# Reading an antibody interface on a helix-turn-helix protein

The antibody Fv in this study covered a small, mostly helical surface of a helix-turn-helix domain-containing protein from Sinorhizobium. There, an arginine and a glutamate lay beside a hydrophobic phenylalanine and isoleucine, while a nearby loop offered its backbone for hydrogen bonding. All structures and binding effects described here came from computation, not measurement.

Target sequence, possibly one domain of the protein: MRRSQADKDVDATVGTNIRRFREISGISQKKLGDAIGVTFQQVQKYESGKDRISASKLVETARALGCDLNSLFAGIEIGDVTLAFPDHSTAALKLAANFDRIASSEQRAAIVLLVAALATPKNKPQLGIGPFRHWQFRDELSRSAA

Starting antibody: VH: QVQLQESGPGLVKPSETLSLTCTVSGFSVSDYNLHWVRQAPGKGLEWLGVIAKSGFTFYNTPFTSRLTISVDTSKNQFSLKLSSVTAADTAVYYCARRDETYFDHWGQGTLVTVSS VL: EIVLTQSPDFQSVTPKEKVTITCRASQSVSSRLHWYQQKPDQSPKLLIKHASTLHSGIPSRFSGSGSGTDFTLTINSLEAEDAATYYCQQFQYLPWTFGQGTKLEIK

Predicted complex (target, then binder):
């Protein structure tokens, strides 16, 4: 299988994140393999980055591990491609960054309810209602908003 | 016999770092996933985070920028550091061991008060 | 994040009564839910694992049921020592979360 070094770096990072969340969840490579329909040897290859994992298997993996799909991409740099994704406004990104610094869970919950009450229903994407997902590393998104 | 015991200062000033140590006996810290859970006075349990046997960590969302969980295998201890504390961080702090999916052993808990 | 909402928040009960505590998850957690008991000034203690499996050493008057989003803890004949706060906890999705607790008091 021909892979560039950049592809190998991404696959290795995804594999490390799979292993991280599997170990945090406390399940074996065999149990993960059973859950996503592959052998434990194939799970080992995914976790080491030796084999590329398909998008469908990655979704199954996130479901089996009980983690957000975006978490499996933690640590992957997104250069100038932020312009290729739907962005939040600068004000929205500043709000999100400050929200995470609110220590009181009650105050955070109140703000969520207030914002939901004030928001108009979100329009569906006009084009490309495909598999596109909102994904982010909370801290990375906050810093990149500048 | 499996035991966990929290230790550390009972009083921490606002903006400083809360630092706690969990000393364990009857098992090695390198063999289990180890957790911190806290409980504000009169409130419910709040899961803070975990360190896996391999050293991977995961922290609950509100704590991702302030919390560090680490292990010292030579002392058979694991620790919590929570930076930039406020009065909202006043709580009883528990360390806990996970067997498979559940917390089978807990420390007795230690109250940490954040006050001037 | 999965929110677990318990009902009731508190209940004052007479010994020997049957007590039912519910836990509702904001989305399905399958059967990956545990119940803990916490007596005053004590650490939590595991009662029920995987929604319905009684933990070793726990009296048979405790039982658990449910899957998906709706879960129930039942104490079939309440004893005075059961005065405590009860928490459900899900382990299907990170971060792990607890319900807000249900406090039982003896009349």
């Amino acid at each position: 299988m021909r892979r560039s070094q950049a592809d190998k770096d991404v696959d290795a990072t995804v594999g490390t994140n799979i292993r991280r969340f599997r170990e945090i969840s406390g399940i074996s490579q065999k149990k993960l393999g059973d859950a996503i329909g592959v052998t434990f040897q194939q799970v080992q290859k995914y976790e080491s980055g030796k084999d590329r994992i398909s998008a469908s298997k990655l979704v199954e993996t996130a479901r089996a591990l009980g983690c957000d799909l975006n978490s499996l991409f933690a640590g992957i740099e997104i250069g100038d491609v932020t312009l290729a994704f739907p962005d939040h406004s600068t004000a929205a990104l500043k709000l999100a960054a400050n929200f995470d610094r609110i220590a009181s869970s009650e105050q955070r919950a109140a703000i969520v309810l207030l914002v939901a009450a004030l928001a108009t229903p979100k329009n569906k994407p006009q084009l490309g209602i495909g598999p596109f997902r909102h994904w982010q590393f909370r801290d990375e998104l906050s810093r990149s908003a500048a | 016999q499996v035991q966990l015991q929290e230790s550390g200062p009972g009083l921490v000033k606002p903006s400083e770092t809360l630092s706690l140590t969990c000393t364990v006996s009857g098992f090695s810290v390198s063999d289990y996933n180890l957790h911190w859970v806290r409980q504000a006075p009169g409130k419910g349990l709040e899961w803070l985070g975990v360190i896996a046997k391999s050293g991977f960590t995961f922290y609950n969302t509100p704590f991702t920028s302030r919390l560090t969980i680490s292990v010292d295998t030579s002392k058979n201890q694991f620790s919590l550091k929570l930076s930039s504390v406020t009065a909202a961080d006043t709580a009883v702090y528990y360390c806990a061991r996970r067997d498979e999916t559940y917390f089978d052993h807990w420390g007795q808990g230690t109250l940490v008060t954040v006050s001037s | 994040e999965i929110v677990l909402t318990q009902s009731p928040d508190f209940q004052s009960v007479t010994p020997k009564e049957k007590v039912t505590i519910t836990c509702r998850a904001s989305q399905s957690v399958s059967s990956r839910l545990h119940w803990y008991q916490q007596k005053p000034d004590q650490s939590p203690k595991l009662l029920i694992k995987h929604a319905s499996t009684l933990h070793s050493g726990i009296p048979s008057r405790f039982s658990g049921s449910g899957s998906g989003t709706d879960f129930t803890l039942t104490i079939n004949s309440l004893e005075a020592e059961d005065a405590a706060t009860y928490y459900c906890q899900q382990f299907q999705y990170l971060p792990w979360t607890f319900g807000q607790g249900t406090k039982l008091e003896i009349k």

Residues are numbered sequentially along each chain, not by an antibody convention.

At the start, CDR-H2 supplied much of the interface. Heavy-chain Val50, Ala52, Phe56 and Phe58 lay along the target from Thr16 to Ile24. Heavy-chain Ser54 hydrogen-bonded to target Glu23, while heavy-chain Asn33 and Arg98 engaged the target backbone at Glu23 and Ile24, respectively. CDR-L3 reached the loop at target Gly66.

Each mutant was built from and compared with the best design so far, called the template.

## 1. Heavy-chain p.Thr57Tyr

When it came to p.Thr57Tyr, predicted binding got worse. In CDR-H2, the threonine's backbone had hydrogen-bonded to target Arg20. In a shifted pose, tyrosine instead lay against target Gln126, Leu127 and Gly128, bonding backbone to backbone with the last. Heavy-chain Phe56 also lost target Thr16. The new contacts apparently did not repay those lost, and threonine was kept.

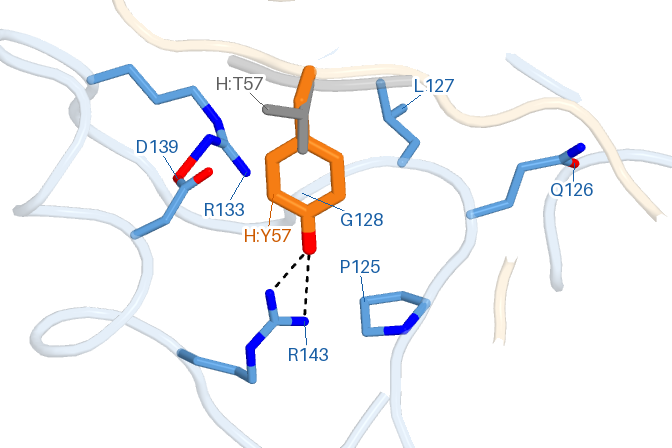
Heavy-chain p.Thr57Tyr, with the old side chain gray, the new one orange, and target residues including Gln126, Leu127 and Gly128 blue. Throughout, dashed lines are the polar contacts of just the one model drawn; the discussion ignores those that don't recur across predictions.

## 2. Heavy-chain p.Ser54Asn and p.Phe56Thr

For p.Ser54Asn with p.Phe56Thr, the computed binding verdict was strongly unfavorable. The serine had bonded to target Glu23, and the phenylalanine had covered target Thr16, Arg19, Arg20 and Glu23. The mutant could not be placed reliably, so its contacts were unknown and neither CDR-H2 substitution could be blamed alone. Both were dropped.

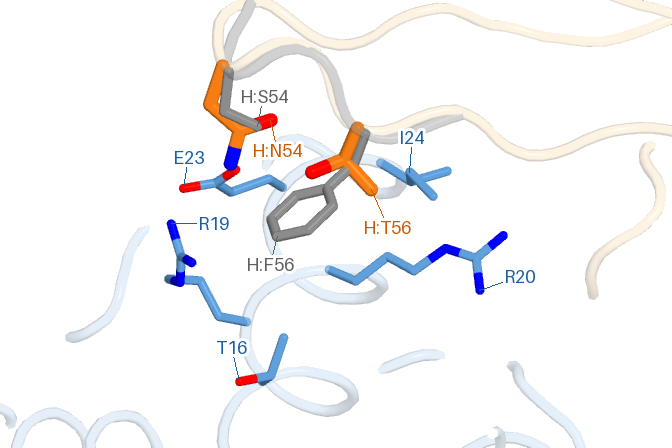
Heavy-chain p.Ser54Asn and p.Phe56Thr with target Thr16, Arg19, Arg20 and Glu23.

## 3. Heavy-chain p.Glu100Gln

With p.Glu100Gln applied, binding was predicted to be roughly maintained. The pose moved, but neither residue at this CDR-H3 position held a steady contact with the target, which probably explains why removing the negative charge mattered little. The template stayed.

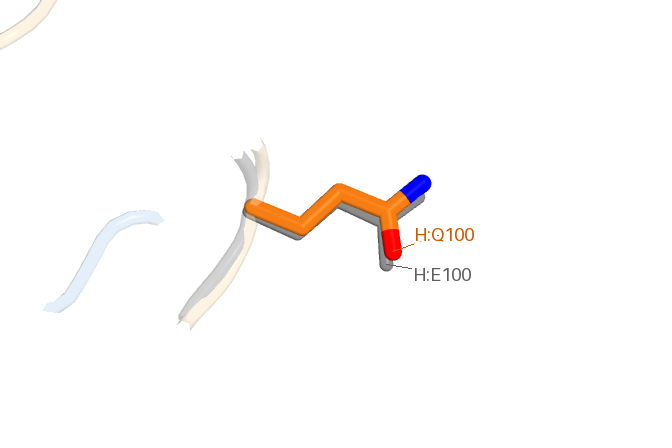
Heavy-chain p.Glu100Gln, with no target residue near enough to draw.

## 4. Heavy-chain p.Ser54Met and light-chain p.Leu94Met

Modelled binding after p.Ser54Met and p.Leu94Met moved sharply downward, and the pair was discarded. Methionine lacks the hydroxyl that serine had offered target Glu23. In CDR-L3, the leucine had rested on target Phe21 and Ile24 and bonded to the Gly66 backbone. Both areas may have suffered, but no dependable pose emerged to show this.

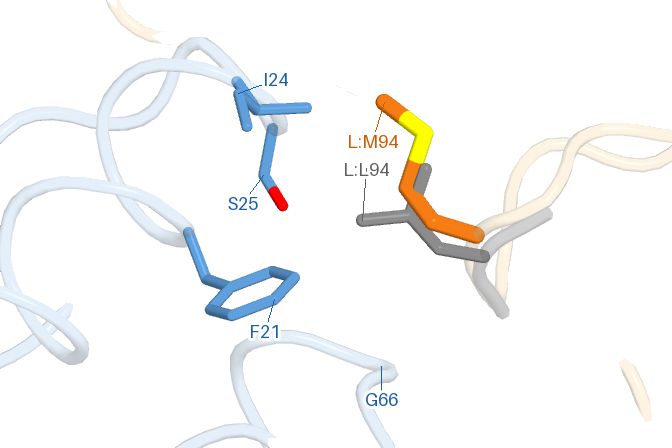
Light-chain p.Leu94Met with target Phe21, Ile24, Ser25 and Gly66.

## 5. Heavy-chain p.Phe56Ile and p.Arg98Lys

As for p.Phe56Ile with p.Arg98Lys, predicted binding weakened, leaving the template unchanged. Isoleucine preserved the hydrophobicity of the ring that had lain along the target helix, and lysine preserved the charge of the CDR-H3 arginine that had bonded to target Ile24's backbone. Both shapes differed, however, and an uncertain pose left the cause unresolved.

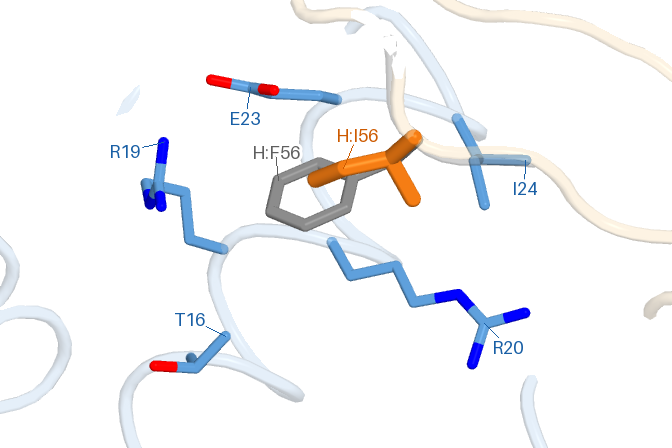
Heavy-chain p.Phe56Ile with target Thr16, Arg19, Arg20 and Glu23.

## 6. Heavy-chain p.Phe58Glu and p.Arg98His

For p.Phe58Glu with p.Arg98His, the predicted binding verdict was neutral. The phenylalanine had contacted target Phe21 and Ile24; glutamate kept Ile24 and formed a salt bridge with target Arg20. Histidine lost arginine's backbone bond and only grazed target Ser25 and Gly26, while the shifted pose let light-chain Arg32 bond to target Ala64's backbone. Gains and losses may have cancelled. Neither substitution was retained.

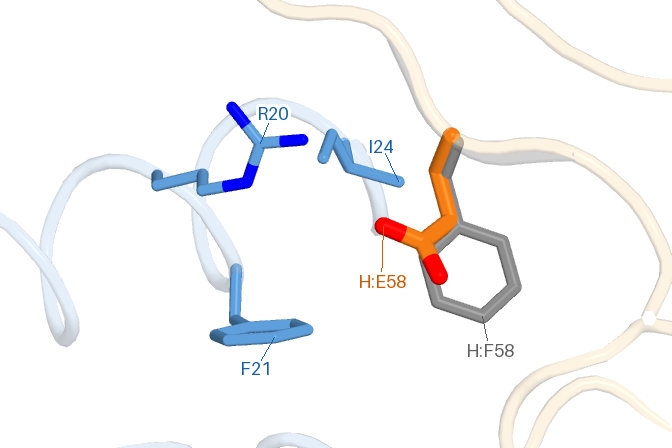
Heavy-chain p.Phe58Glu with target Arg20, Phe21 and Ile24.

## 7. Light-chain p.Gln92Tyr

With p.Gln92Tyr in place, expected binding held about level. The CDR-L3 glutamine had brushed target Arg63, Leu65 and Gly66, whereas tyrosine brushed only Gly66. As the pose adjusted, light-chain Tyr93 met target Cys67 and hydrogen-bonded to Asp68. These additions brought no evident advantage, and the template stood.

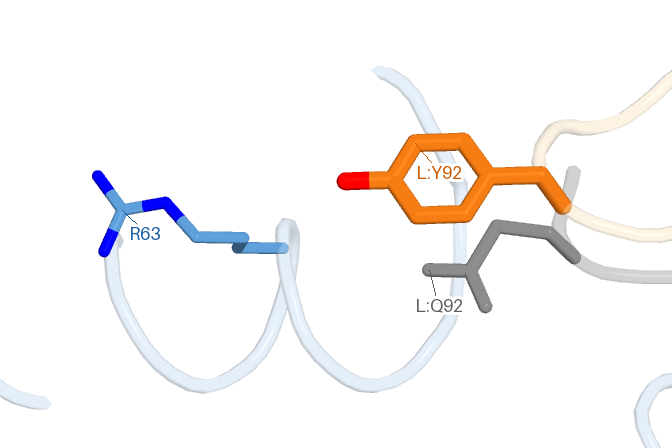
Light-chain p.Gln92Tyr with target Arg63.

## 8. Light-chain p.Leu94Ile

Per the model, binding after p.Leu94Ile moved upward, and this mutant became the template. Isoleucine preserved the backbone-to-backbone hydrogen bond with target Gly66 but, in a shifted pose, lacked leucine's packing against target Phe21 and Ile24. The contacts did not explain the gain, though branching nearer the backbone may have steadied CDR-L3.

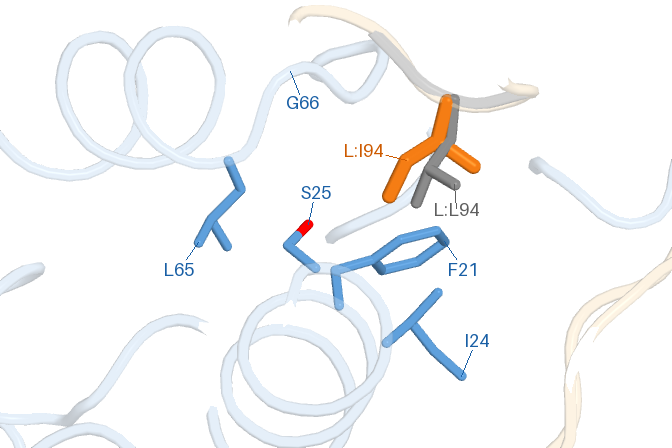
Light-chain p.Leu94Ile with target Phe21, Ile24, Leu65 and Gly66.

## 9. Heavy-chain p.Phe56Asn and light-chain p.Trp96Tyr

When it came to p.Phe56Asn with p.Trp96Tyr, computed binding got worse. Asparagine exchanged the ring's broad contact with the helix for a hydrogen bond to target Glu23. The CDR-L3 tyrosine, like tryptophan, only skimmed target Ile24 and Ser25. The pose shifted and heavy-chain Arg98 lost its bond to target Ile24's backbone, a plausible contributor. The pair was set aside.

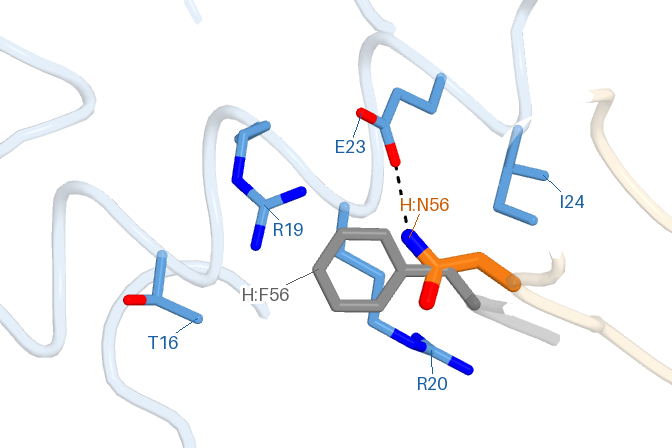
Heavy-chain p.Phe56Asn with target Thr16, Arg19, Arg20 and Glu23.

## 10. Heavy-chain p.Val50Met and p.Tyr59Thr

The modelled binding verdict on p.Val50Met with p.Tyr59Thr was strongly unfavorable, so neither was kept. In CDR-H2, the valine had sat against target Ile24, while the tyrosine had no persistent target contact. Methionine might have crowded the interface, or threonine might have supported the loop less well; no trustworthy pose was available to distinguish these ideas.

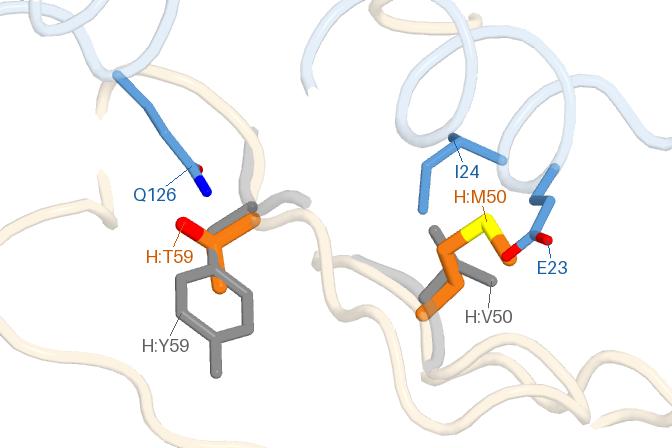
Heavy-chain p.Val50Met and p.Tyr59Thr with target Glu23, Ile24 and Gln126.

## 11. Heavy-chain p.Ala52Leu and p.Arg98Gln

With p.Ala52Leu and p.Arg98Gln applied, predicted binding was enhanced, and both entered the template. Alanine had reached only target Glu23, but leucine spanned Arg20, Glu23 and Ile24. Charged residues have hydrocarbon stems, which can suit such a nonpolar neighbour. Glutamine preserved the bond to target Ile24's backbone without arginine's charge.

In the adjusted pose, heavy-chain Phe58 gained target Arg20, the heavy-chain Ser54 backbone bonded to target Glu23, and light-chain Gln92 bonded to target Gly66's backbone. Heavy-chain Val50 lost target Ile24, and heavy-chain Phe56 lost target Arg19 and Glu23. A closer fit to the helix seemed plausible, but neither substitution could be credited separately.

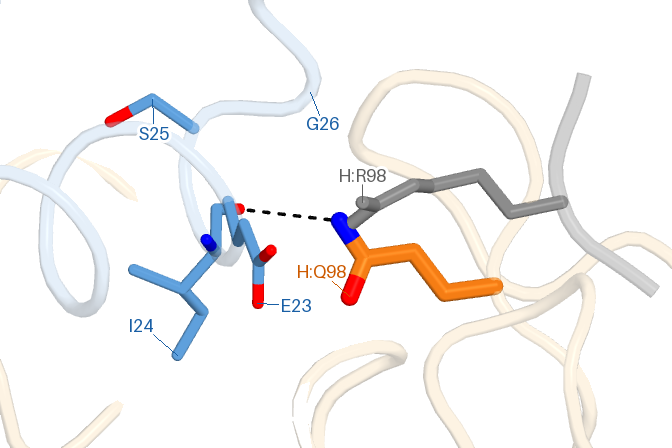
Heavy-chain p.Arg98Gln with target Glu23, Ile24, Ser25 and Gly26.

## 12. Heavy-chain p.Phe56Asn and p.Phe58Tyr

After p.Phe56Asn and p.Phe58Tyr, modelled binding fell far below that of the template, which was retained. Heavy-chain Phe56 had contacted target Thr16 and Arg20, and heavy-chain Phe58 had covered target Arg20, Phe21 and Ile24. Both replacements added polar groups, but without a credible pose the contacts offered no explanation.

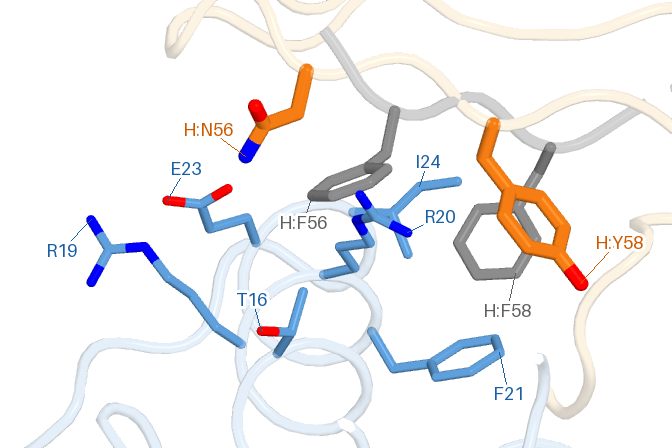
Heavy-chain p.Phe56Asn and p.Phe58Tyr with target Thr16, Arg20, Phe21 and Ile24.

## 13. Heavy-chain p.Leu52Tyr and p.Phe56His

As for p.Leu52Tyr with p.Phe56His, predicted binding got much worse, and both were rejected. Tyrosine may have been too bulky for leucine's place against target Arg20, Glu23 and Ile24, while histidine altered the ring beside target Thr16 and Arg20. The mutant's placement was uncertain, and the effects could not be separated.

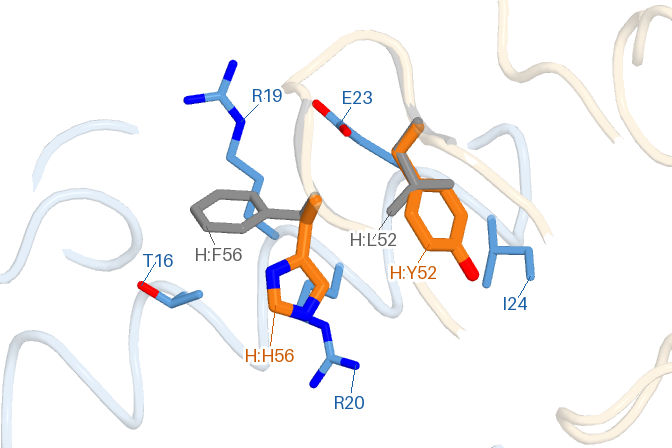
Heavy-chain p.Leu52Tyr and p.Phe56His with target Thr16, Arg20, Glu23 and Ile24.

## 14. Heavy-chain p.Leu52His

For p.Leu52His alone, the computed binding verdict was strongly unfavorable. Changing this position was enough to leave the complex without a reliable pose. A rigid, polar ring probably fitted poorly where leucine had met target Arg20, Glu23 and Ile24. Leucine stayed.

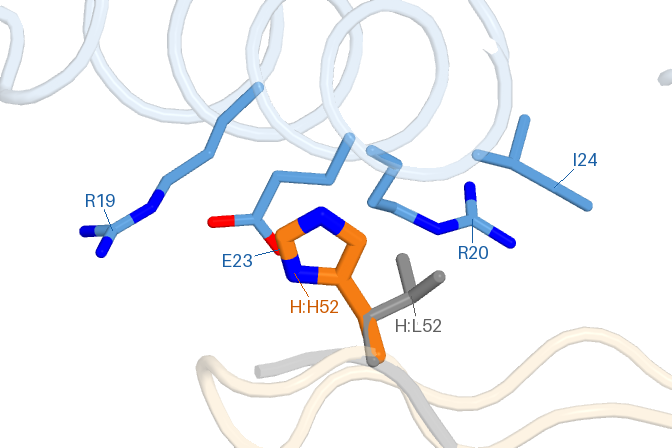
Heavy-chain p.Leu52His with target Arg19, Arg20, Glu23 and Ile24.

## 15. Heavy-chain p.Phe56Gly and light-chain p.Tyr93His

With p.Phe56Gly and p.Tyr93His applied, expected binding was enhanced, and the mutant became the template. Glycine gave up the ring's contacts with target Thr16 and Arg20, and the CDR-L3 histidine lost tyrosine's faint touch on target Asp68. The pose shifted, but neither new residue contacted the target steadily, leaving the gain unexplained. Glycine's backbone freedom may have relaxed CDR-H2, although histidine could equally have contributed.

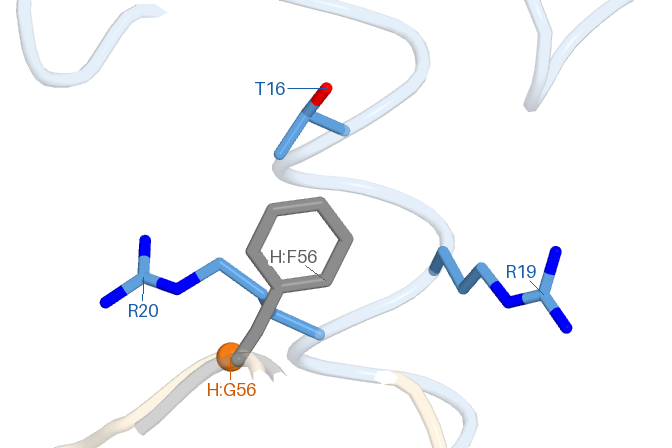
Heavy-chain p.Phe56Gly with target Thr16, Arg19 and Arg20.

## 16. Heavy-chain p.Leu52Ile

Per the model, binding after p.Leu52Ile moved steeply downward, so leucine remained. Isoleucine still contacted target Arg20, Glu23 and Ile24. The altered pose even restored heavy-chain Val50 against target Ile24 and let light-chain Arg32 bond to target Ala64's backbone. These contacts did not account for the loss, which suggested sensitivity to exact side-chain shape.

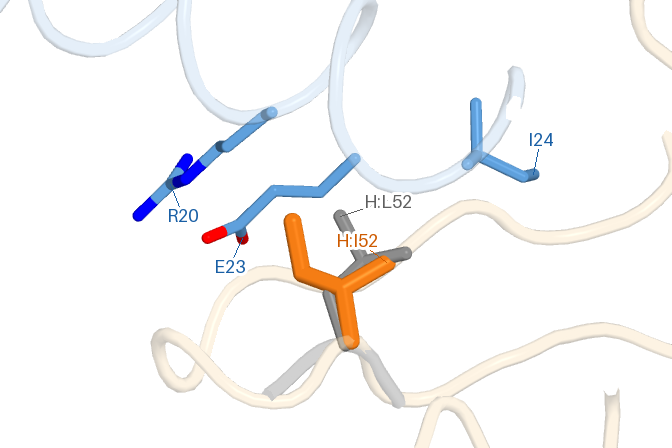
Heavy-chain p.Leu52Ile with target Arg20, Glu23 and Ile24.

## 17. Heavy-chain p.Leu52Thr

When it came to p.Leu52Thr, predicted binding stayed about where it was. Threonine gave up target Arg20 and Ile24 but still touched Glu23 and added a hydrogen bond to it. As the pose moved, heavy-chain Val50 regained target Ile24 and light-chain Gln92 lost its bond to target Gly66. The new polar contact may have offset the reduced packing. The template was unchanged.

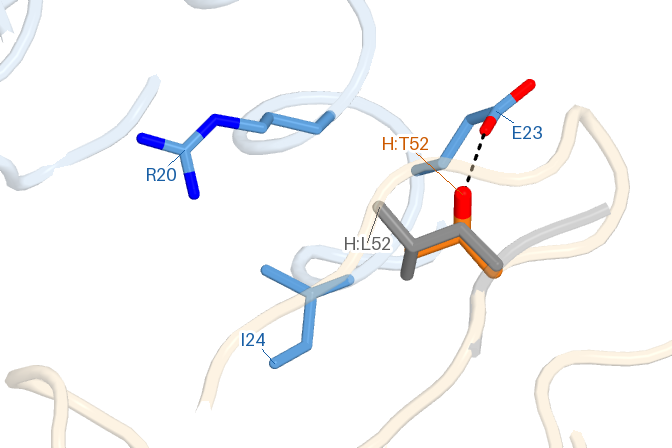
Heavy-chain p.Leu52Thr with target Arg20, Glu23 and Ile24.

## The resulting antibody

The best design carried heavy-chain p.Ala52Leu, p.Phe56Gly and p.Arg98Gln with light-chain p.Tyr93His and p.Leu94Ile. Its predicted binding was far better than the starting antibody's, and its interface was modelled with confidence.

Final sequences: VH: QVQLQESGPGLVKPSETLSLTCTVSGFSVSDYNLHWVRQAPGKGLEWLGVILKSGGTFYNTPFTSRLTISVDTSKNQFSLKLSSVTAADTAVYYCARQDETYFDHWGQGTLVTVSS VL: EIVLTQSPDFQSVTPKEKVTITCRASQSVSSRLHWYQQKPDQSPKLLIKHASTLHSGIPSRFSGSGSGTDFTLTINSLEAEDAATYYCQQFQHIPWTFGQGTKLEIK

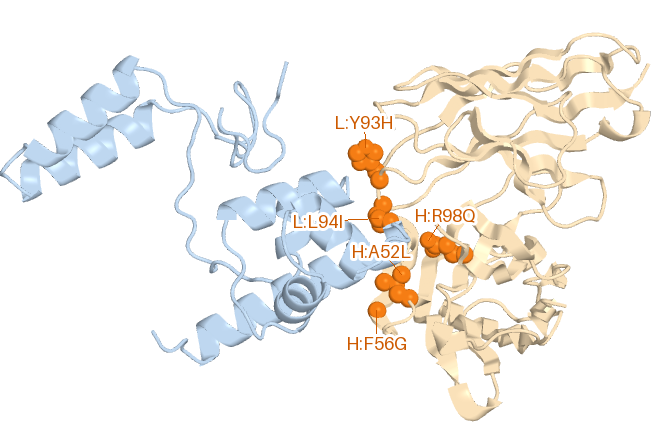
The whole final complex, with the target pale blue, the antibody pale orange and side chains differing from the start as orange spheres.

## What this target wants from a binder

The predictions favored nonpolar cover over target Arg20, Phe21, Glu23 and Ile24. Heavy-chain Leu52 and Phe58 supplied it, joined at Ile24 by light-chain Ile94 and Trp96. Isoleucine was preferred to leucine at light-chain position 94. Threonine was tolerated at heavy-chain position 52, as was glutamate at 58 within a pair.

Hydrogen bonds surrounded this patch. Heavy-chain Ser54 offered a small hydroxyl side chain to target Glu23, and the heavy-chain Thr57 backbone held target Arg20. Polar side chains at heavy-chain Asn33 and Gln98 and light-chain Arg32 and Gln92 engaged the target backbone at Glu23, Ile24, Leu65 and Gly66, respectively.

On the heavy chain, the predictions disfavored histidine, isoleucine and possibly tyrosine at position 52, and tyrosine at 57. Replacements of Val50 and Ser54 also fared badly, though they were tested only in pairs. Position 56 needed no ring, yet glycine was the only replacement there to appear in an improved mutant. Overall, the predictions favored a precise fit around target Glu23 and Ile24 over simply adding contacts.